# Side-chain substitutions in a minibinder against a Xanthomonas DUF1963 protein

An exposed protein strand offers backbone hydrogen bonds to a partner, but a binder that pairs with it must also cover the nonpolar side chains nearby and accommodate the charged ones. This was the problem posed by the DUF1963 domain-containing protein of Xanthomonas campestris pv. translucens. All structures and binding effects described here came from computation, and none was measured.

Target sequence: MPAADTLPFDPAHPRAMHFAVGEETIGRSDVHFAQALGQPLDAVAAAWAARHALPQDDVDEALYAALNRSGHKLGGYPEFTQQDPRKPQDAQVLLLQLDSDDAMMWGDSGIANFFIDPADLQRGDFSRVAYTWDCY

Starting binder, 81 residues: LSAEEVFQIIENKGSKDDVKTLRKILNLNPKTVIRLELTDNDDEESNEEEFKKAVKKIGGDYEKTKEWNFKFFGLKLPKKR

Backbone model:
Amino acid sequence: MPAADTLPFDPAHPRAMHFAVGEETIGRSDVHFAQALGQPLDAVAAAWAARHALPQDDVDEALYAALNRSGHKLGGYPEFTQQDPRKPQDAQVLLLQLDSDDAMMWGDSGIANFFIDPADLQRGDFSRVAYTWDCY
Amino acid sequence: LSAEEVFQIIENKGSKDDVKTLRKILNLNPKTVIRLELTDNDDEESNEEEFKKAVKKIGGDYEKTKEWNFKFFGLKLPKKR
């Protein structure tokens, strides 16, 4: 767990959080995305661009935007400025993602992720939460 | 072209396999998410019942998950009236 004095905000000054419950699908940056899709995303994008005479950049940007998973959230799927540090065989799930905004900044517009074993999450055992952050 | 326009072309003119792949990409492994917006305005009512249900849907124990967020990050629901 990060030390309180190394956070890009002051946890001693509590912040209220509004929330919206929703659903999202696995994002392109998740280490499990390729296995879930069953084929390389780049190959799909290239085939679509060629088959439909679409600019490659337009197809890439459409997929990038549709599969981005940034923002502050509990649950859902992680986003990264670099790459997912997990291995494909890791069963840990996203517990909390904290992005960068006017109120907090993780280096150069970075993202912090907190991963947890699903069984630990169910019993409320946060002693083994894995923490990582990255930036541009 | 916008993302909507690109996907509409695939939906309308793509082969069965292209359409199937697009729908798979856009619907792959759906998961509950609780999107958060941090604010200094503590006067709004919270919907604690909705938050509790959502925490259960992501697989968490409500009280301990809420306590962990507050204890380490100072993140709390707005006050109830």
């Amino acid at each position: 767990m990060p030390a309180a004095d190394t956070l890009p905000f002051d946890p001693a000054h509590p912040r209220a959080m509004h929330f919206a419950v929703g659903e999202e699908t696995i994002g392109r940056s998740d280490v499990h995305f390729a296995q879930a899709l069953g084929q390389p995303l780049d190959a799909v994008a290239a085939a679509w661009a060629a088959r439909h005479a679409l600019p490659q950049d337009d197809v890439d940007e459409a997929l990038y935007a549709a599969l981005n998973r940034s923002g502050h959230k509990l649950g859902g799927y992680p986003e990264f400025t670099q790459q997912d540090p997990r291995k494909p065989q890791d069963a840990q799930v996203l517990l909390l993602q904290l992005d960068s905004d006017d109120a907090m900044m993780w280096g150069d517009s970075g993202i912090a992720n907190f991963f947890i074993d699903p069984a630990d999450l169910q019993r409320g055992d946060f002693s083994r939460v894995a923490y990582t952050w990255d930036c541009y | 072209l916008s993302a909507e326009e690109v996907f509409q072309i695939i939906e309308n003119k793509g082969s069965k396999d292209d359409v199937k792949t697009l729908r798979k990409i856009l619907n792959l492994n759906p998961k509950t998410v609780i999107r958060l917006e941090l604010t200094d305005n503590d006067d709004e009512e919270s919907n604690e019942e909705e938050f509790k249900k959502a925490v259960k849907k992501i697989g968490g124990d409500y009280e301990k998950t809420k306590e962990w967020n507050f204890k380490f990050f100072g993140l709390k629901l707005p006050k109830k009236r």

In the starting model, the binder's strand ran between target segments 16–24 and 72–76. Its first two helices lay against a helical region around target W48, and its fourth helix met a nonpolar patch around target L96 and F114. Each step was compared with the reference, the best design up to that point. Substituted positions always belong to the binder.

## Step 1: I25R and G59M

Changing I to R at position 25 and G to M at position 59 was predicted to destabilize the complex. In the second helix, I25 had packed against target L37, W48, L63 and L67. Arginine kept only L37, adding a hydrogen bond to its backbone. In a loop, M59 reached target L74 and L95 but lost glycine's backbone bond to target Q122. A charged side chain probably suited the nonpolar cluster poorly, although either substitution could have been responsible.

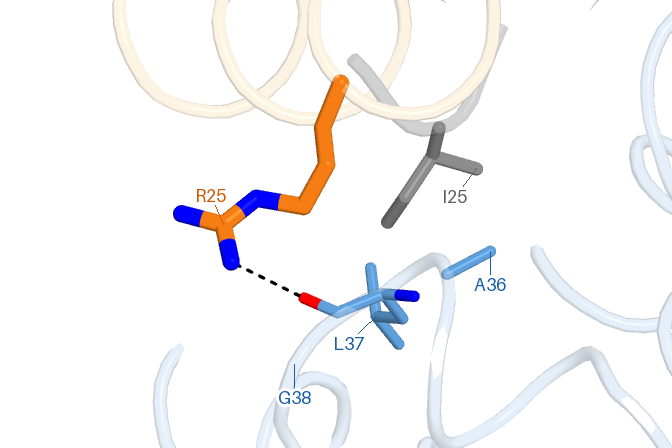
I25R beside target A36, L37 and G38, with the old binder overlaid on the new pose, the old side chain gray, the new one orange and target residues blue. Throughout, dashed lines are the polar contacts of just the one model drawn; some don't hold up in repeat predictions, and the text doesn't count them.

## Step 2: T21V and L36H

Predicted binding was essentially unchanged by T to V at position 21 and L to H at position 36. Valine, similar in shape to threonine, kept the second helix against target V44 and W48. On the strand, histidine preserved the backbone bond to target H72 and the packing on M17, H72 and K73, and added L74. The starting design remained the reference.

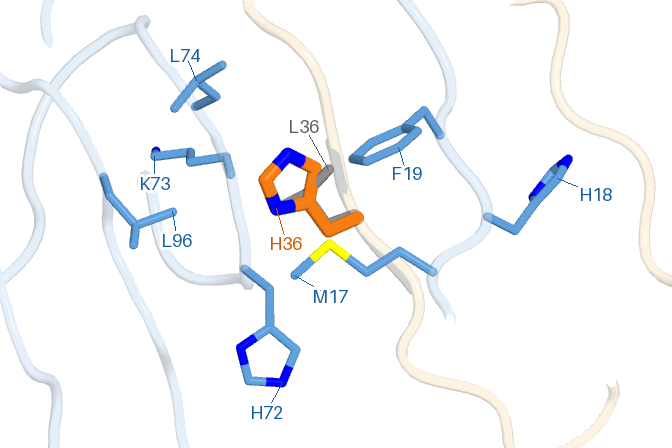
L36H among target M17, F19, H72, K73 and L74.

## Step 3: E44D and F73L

With E to D at position 44 and F to L at position 73, the modelled interface held about level. The shorter loop residue D44 lost the hydrogen bond to target H18. In the fourth helix, F73 had touched target M1, F9, L96, L98 and F114, whereas leucine retained only F9. Binder S46 gained contact with target F19, but the contacts did not clearly explain why the losses cost so little.

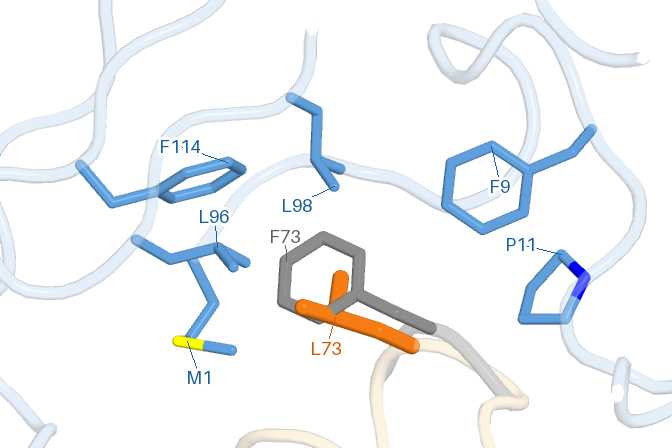
F73L near target M1, F9, L96, L98 and F114.

## Step 4: N69L and F70Y

Replacing N with L at position 69 and F with Y at position 70 was predicted to stabilize the complex. Both sat in the fourth helix, where N69 had only grazed target L74 and L96, and F70 had made no consistent contact. L69 packed against target M17, F19 and L74, and Y70 also reached F19. Exchanging a polar amide for a hydrocarbon plausibly covered this nonpolar surface better, though neither substitution was tried alone. Both were carried into the new reference.

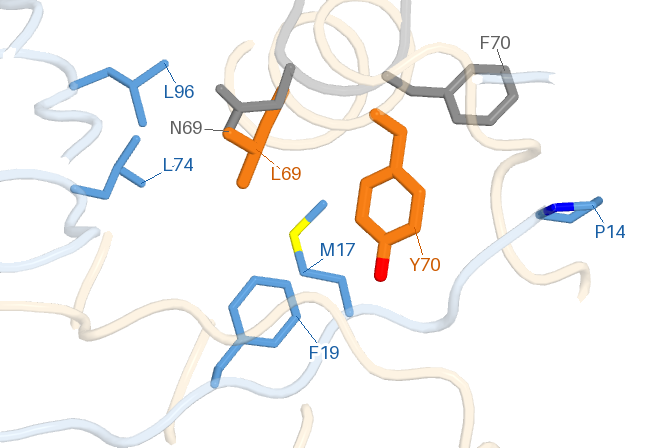
N69L and F70Y with target P14, M17, F19, L74 and L96.

## Step 5: K13N and P30L

K to N at position 13 and P to L at position 30 made little difference to predicted binding. Position 13, in the first helix, skimmed target H52 with either side chain. In the loop before the strand, leucine extended proline's contact with target E23 to E24 and T25. These polar partners probably offered a hydrocarbon little reward.

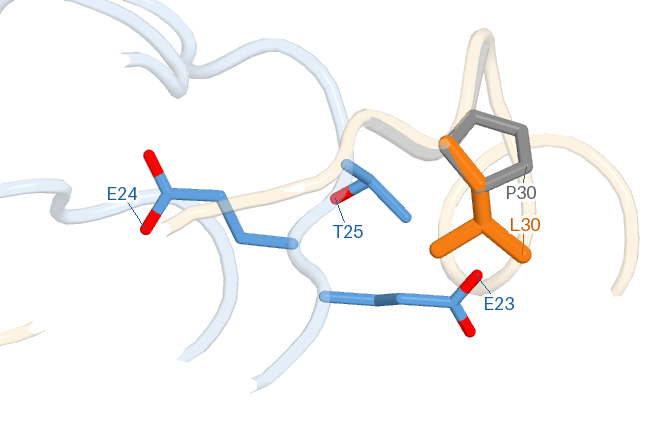
P30L alongside target E23, E24 and T25.

## Step 6: L1Q and F72N

The modelled interface improved with L to Q at position 1 and F to N at position 72. The terminal glutamine kept the backbone hydrogen bond to target D58 but lost leucine's packing there. In the fourth helix, F72 had contacted target M1, L7, L96, L98 and F114 in the reference, while asparagine touched only M1.

These local losses did not explain the gain. Elsewhere, binder L36 picked up target M17 and L74, and binder L38 picked up target H72, so the strand may have settled more closely once the ring was gone. Both substitutions joined the reference.

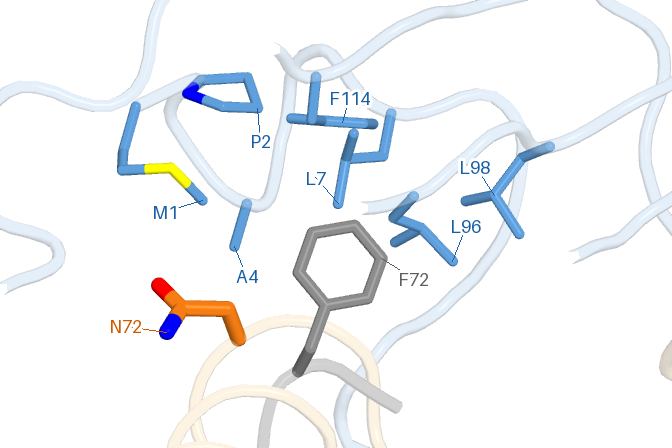
F72N near target M1, L7, L96, L98 and F114.

## Step 7: N29I and D61T

Substituting N to I at position 29 and D to T at position 61, both in loops, left predicted binding about the same. Isoleucine added packing on target A36 and Y77 and a backbone bond to I26. Threonine traded a backbone bond with target L121 for a hydrogen bond to the backbone of Q122. Binder E44 and K64 lost hydrogen bonds, perhaps offsetting the gains.

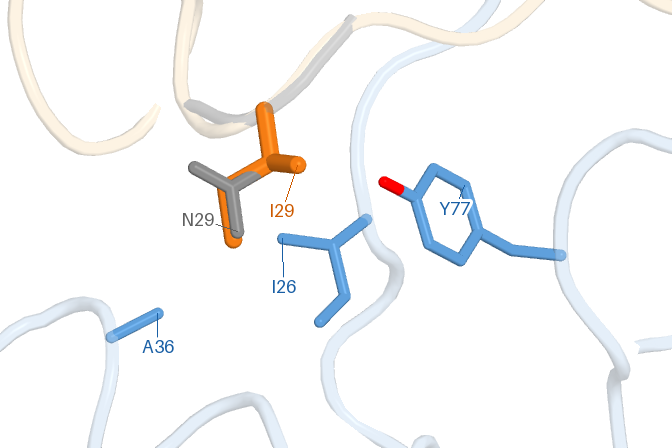
N29I beside target I26, A36 and Y77.

## Step 8: I34Y and F73M

Predicted binding was reduced by I to Y at position 34 and F to M at position 73. On the strand, tyrosine kept the backbone bond to target L74, but its packing shifted from F19 and L74 to F19 and V21. Binder E50 and A54 lost V21, suggesting that the larger ring crowded the third helix. Methionine held only target L96 and F114 of phenylalanine's partners. Since leucine had shed contacts there without evident cost, tyrosine was the likelier cause, though unproven.

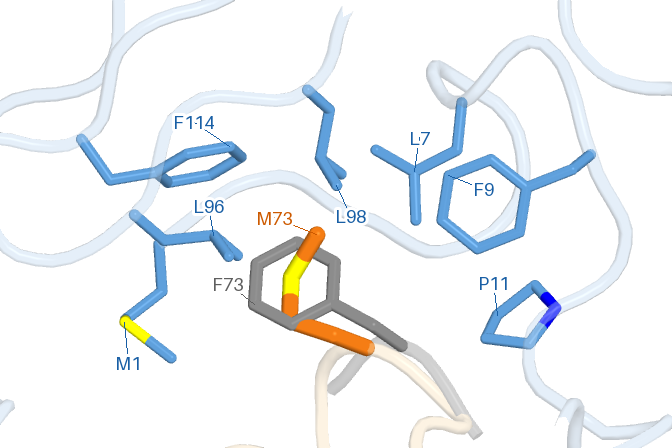
F73M with target M1, F9, L96, L98 and F114.

## Step 9: L28F and L77R

The modelled interface deteriorated after the loop substitutions L to F at position 28 and L to R at position 77. Phenylalanine still touched target I26, A36 and L37 but lost F33 and the backbone bond to I26, possibly because the ring fitted less well. Arginine gave up leucine's packing on target F19 and found no lasting partner. Either loss could have mattered.

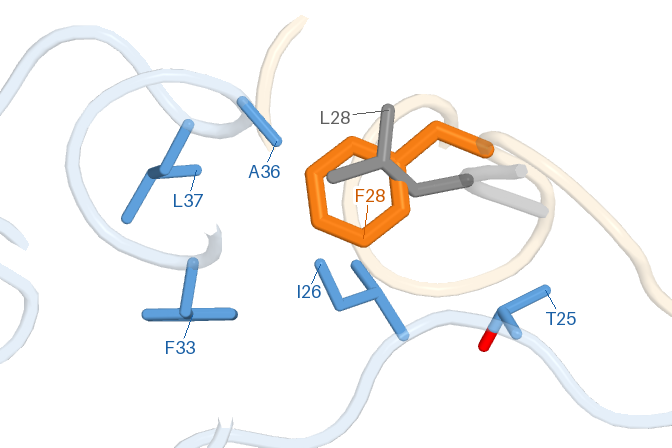
L28F among target I26, F33, A36 and L37.

## Step 10: T39Y and E50L

T to Y at position 39 and E to L at position 50 had no clear effect on predicted binding. At the strand's end, tyrosine kept the backbone bond to target A16 and added packing on H18. In the third helix, leucine touched target F19 and V21 just as glutamate had, suggesting that glutamate's methylene groups already supplied adequate cover.

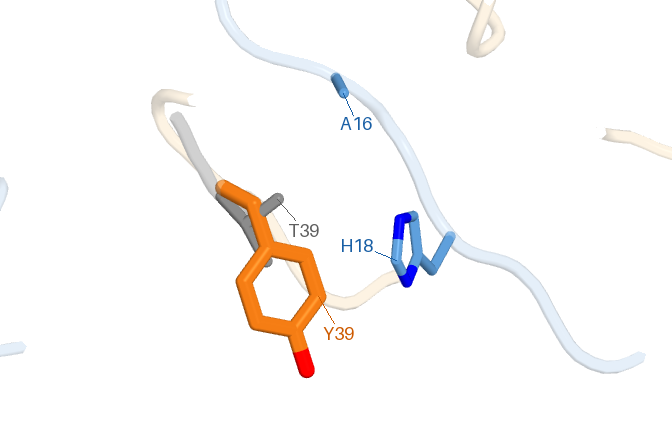
T39Y next to target A16 and H18.

## Step 11: L36Q and N72T

The complex was predicted to be about as stable with L to Q at position 36 and N to T at position 72. Glutamine lost target L74 but kept M17, F19, H72, K73 and the backbone bond to H72. Threonine, like asparagine, touched only target M1. Position 36 thus appeared to accept a neutral polar side chain, as it had with histidine.

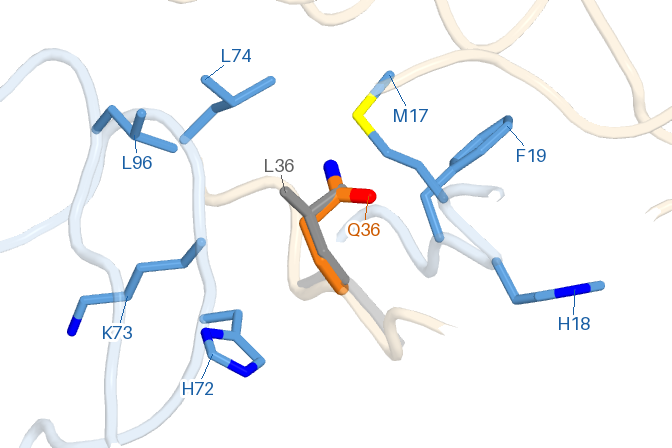
L36Q among target M17, F19, H72, K73 and L74.

## Step 12: N29L and V33A

Predicted binding barely moved with N to L at position 29 and V to A at position 33. Leucine added target A36 to the loop's contacts. On the strand, alanine lost packing on target G22, E23, K73 and G76, retaining E24 and the backbone bond to G22. That bond may have mattered more than side-chain size.

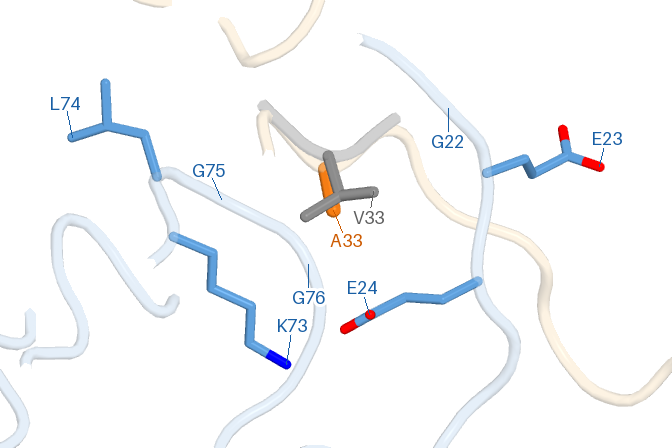
V33A with target G22, E23, E24, K73 and G76.

## Step 13: L36K and F51R

L to K at position 36, together with F to R at position 51, was predicted to destabilize the complex. Lysine formed a salt bridge with target D101 but lost M17, K73 and L74. In the third helix, F51 had covered target M17, F19 and L74, whereas arginine merely brushed F19 and V21. Binder T39 also lost its backbone bond to target A16. Bringing two charges to this nonpolar surface probably cost more than the salt bridge returned.

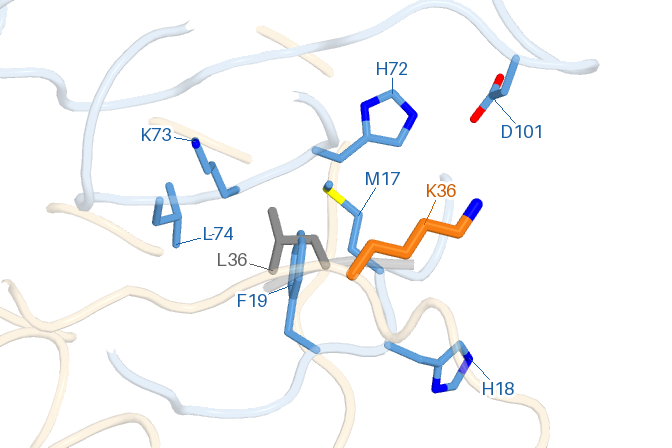
L36K near target M17, F19, H72, K73, L74 and D101.

## Step 14: K24L and I58V

Neither gain nor loss in binding was predicted for K to L at position 24 with I to V at position 58. In the second helix, leucine still packed on target L37 but could not replace lysine's hydrogen bond to its backbone. In the third, the smaller valine kept target G75 and lost L74. Both lost contacts seemed dispensable.

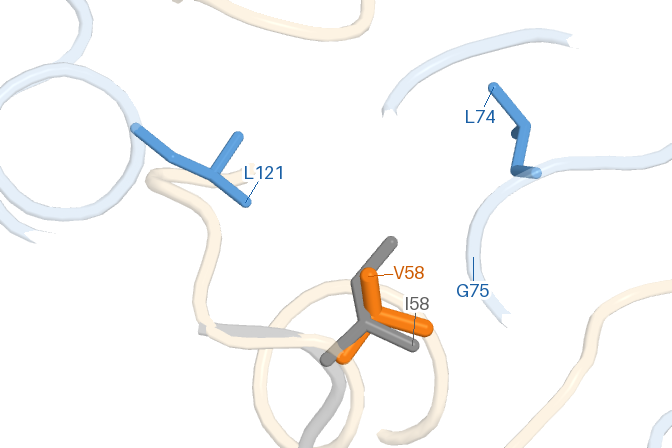
I58V beside target L74, G75 and L121.

## Step 15: N47E and E50T

The modelled interface was much the same after N to E at position 47 and E to T at position 50. Loop position 47 hardly met target F19 in either form. The shorter T50 kept F19 but no longer reached V21. Together with the leucine variant, this suggested that position 50 was permissive.

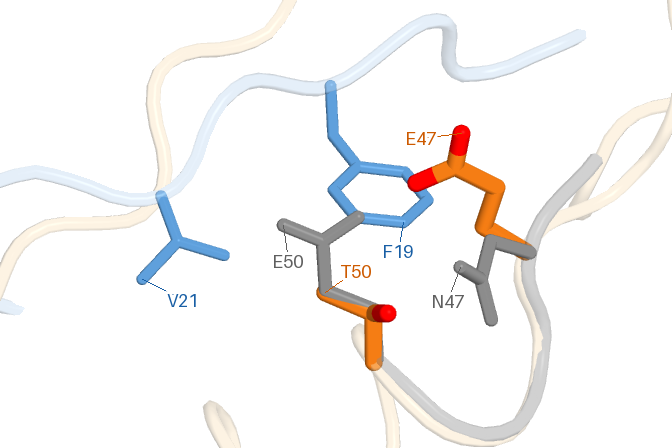
E50T and N47E with target F19 and V21.

## Step 16: K13H and L38I

K to H at position 13 and L to I at position 38 left predicted binding effectively unchanged. Histidine stayed at the fringe of target H52, as lysine had. On the strand, isoleucine kept target H72 and exchanged M17 for R15, apparently an even trade between side chains of equal size.

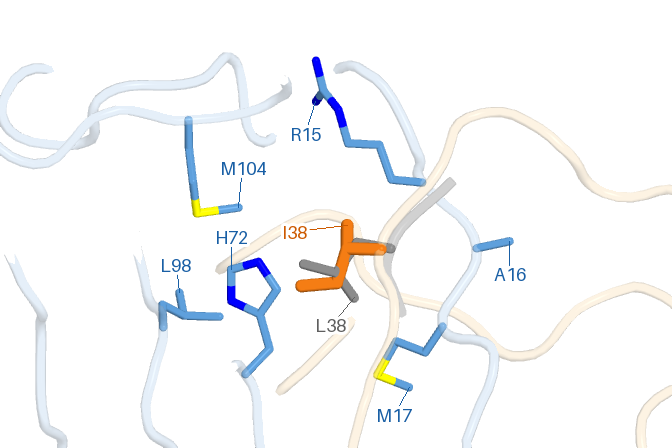
L38I near target R15, M17 and H72.

## Step 17: L22F and K31E

With L to F at position 22 and K to E at position 31, predicted binding stayed close to the reference. Phenylalanine took over the second helix's leucine contact with target W48, while binder T21 lost its own. At the strand's start, glutamate lost target G76 but kept Y77 and the backbone bond to E24. A backbone bond needs no particular charge, which may explain why the reversal was tolerated.

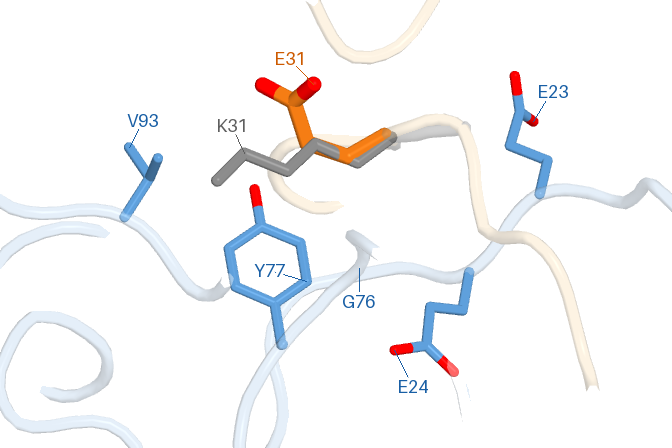
K31E with target E23, E24, G76 and Y77.

## The resulting design

The best design was the reference from step 6, carrying L1Q, N69L, F70Y and F72N. Its predicted binding was far better than that of the start, and its interface was modelled with confidence.

Final sequence: QSAEEVFQIIENKGSKDDVKTLRKILNLNPKTVIRLELTDNDDEESNEEEFKKAVKKIGGDYEKTKEWLYKNFGLKLPKKR

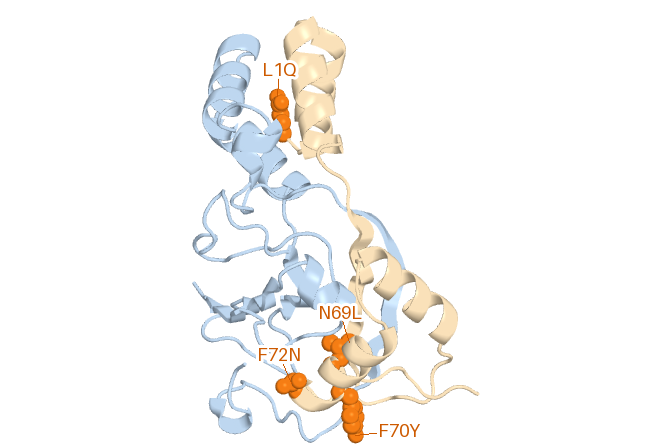
The whole final complex, with the target pale blue, the binder pale orange and side chains that differ from the start as orange spheres.

## What this target wants from a binder

The predictions favored a strand at binder positions 31–39 paired through its backbone with the target, and nonpolar cover for target M17, F19 and L74 from binder I34, F51, L69 and L77. Binder I25 and L28 supplied aliphatic packing around target L37. Binder W68, never varied, covered the patch around target L96 and F114 together with F73, although leucine was tolerated at 73.

The favored design also had tyrosine at 70, glutamine at 1 and a small polar residue at 72. Positions 13, 29 and 50 accepted varied side chains, and 36 accepted neutral polar ones. The predictions disfavored pairs that put positive charge at 25, 36, 51 or 77, or aromatic rings at 28 or 34. Because every substitution came with a partner, these preferences remained inferences about individual positions.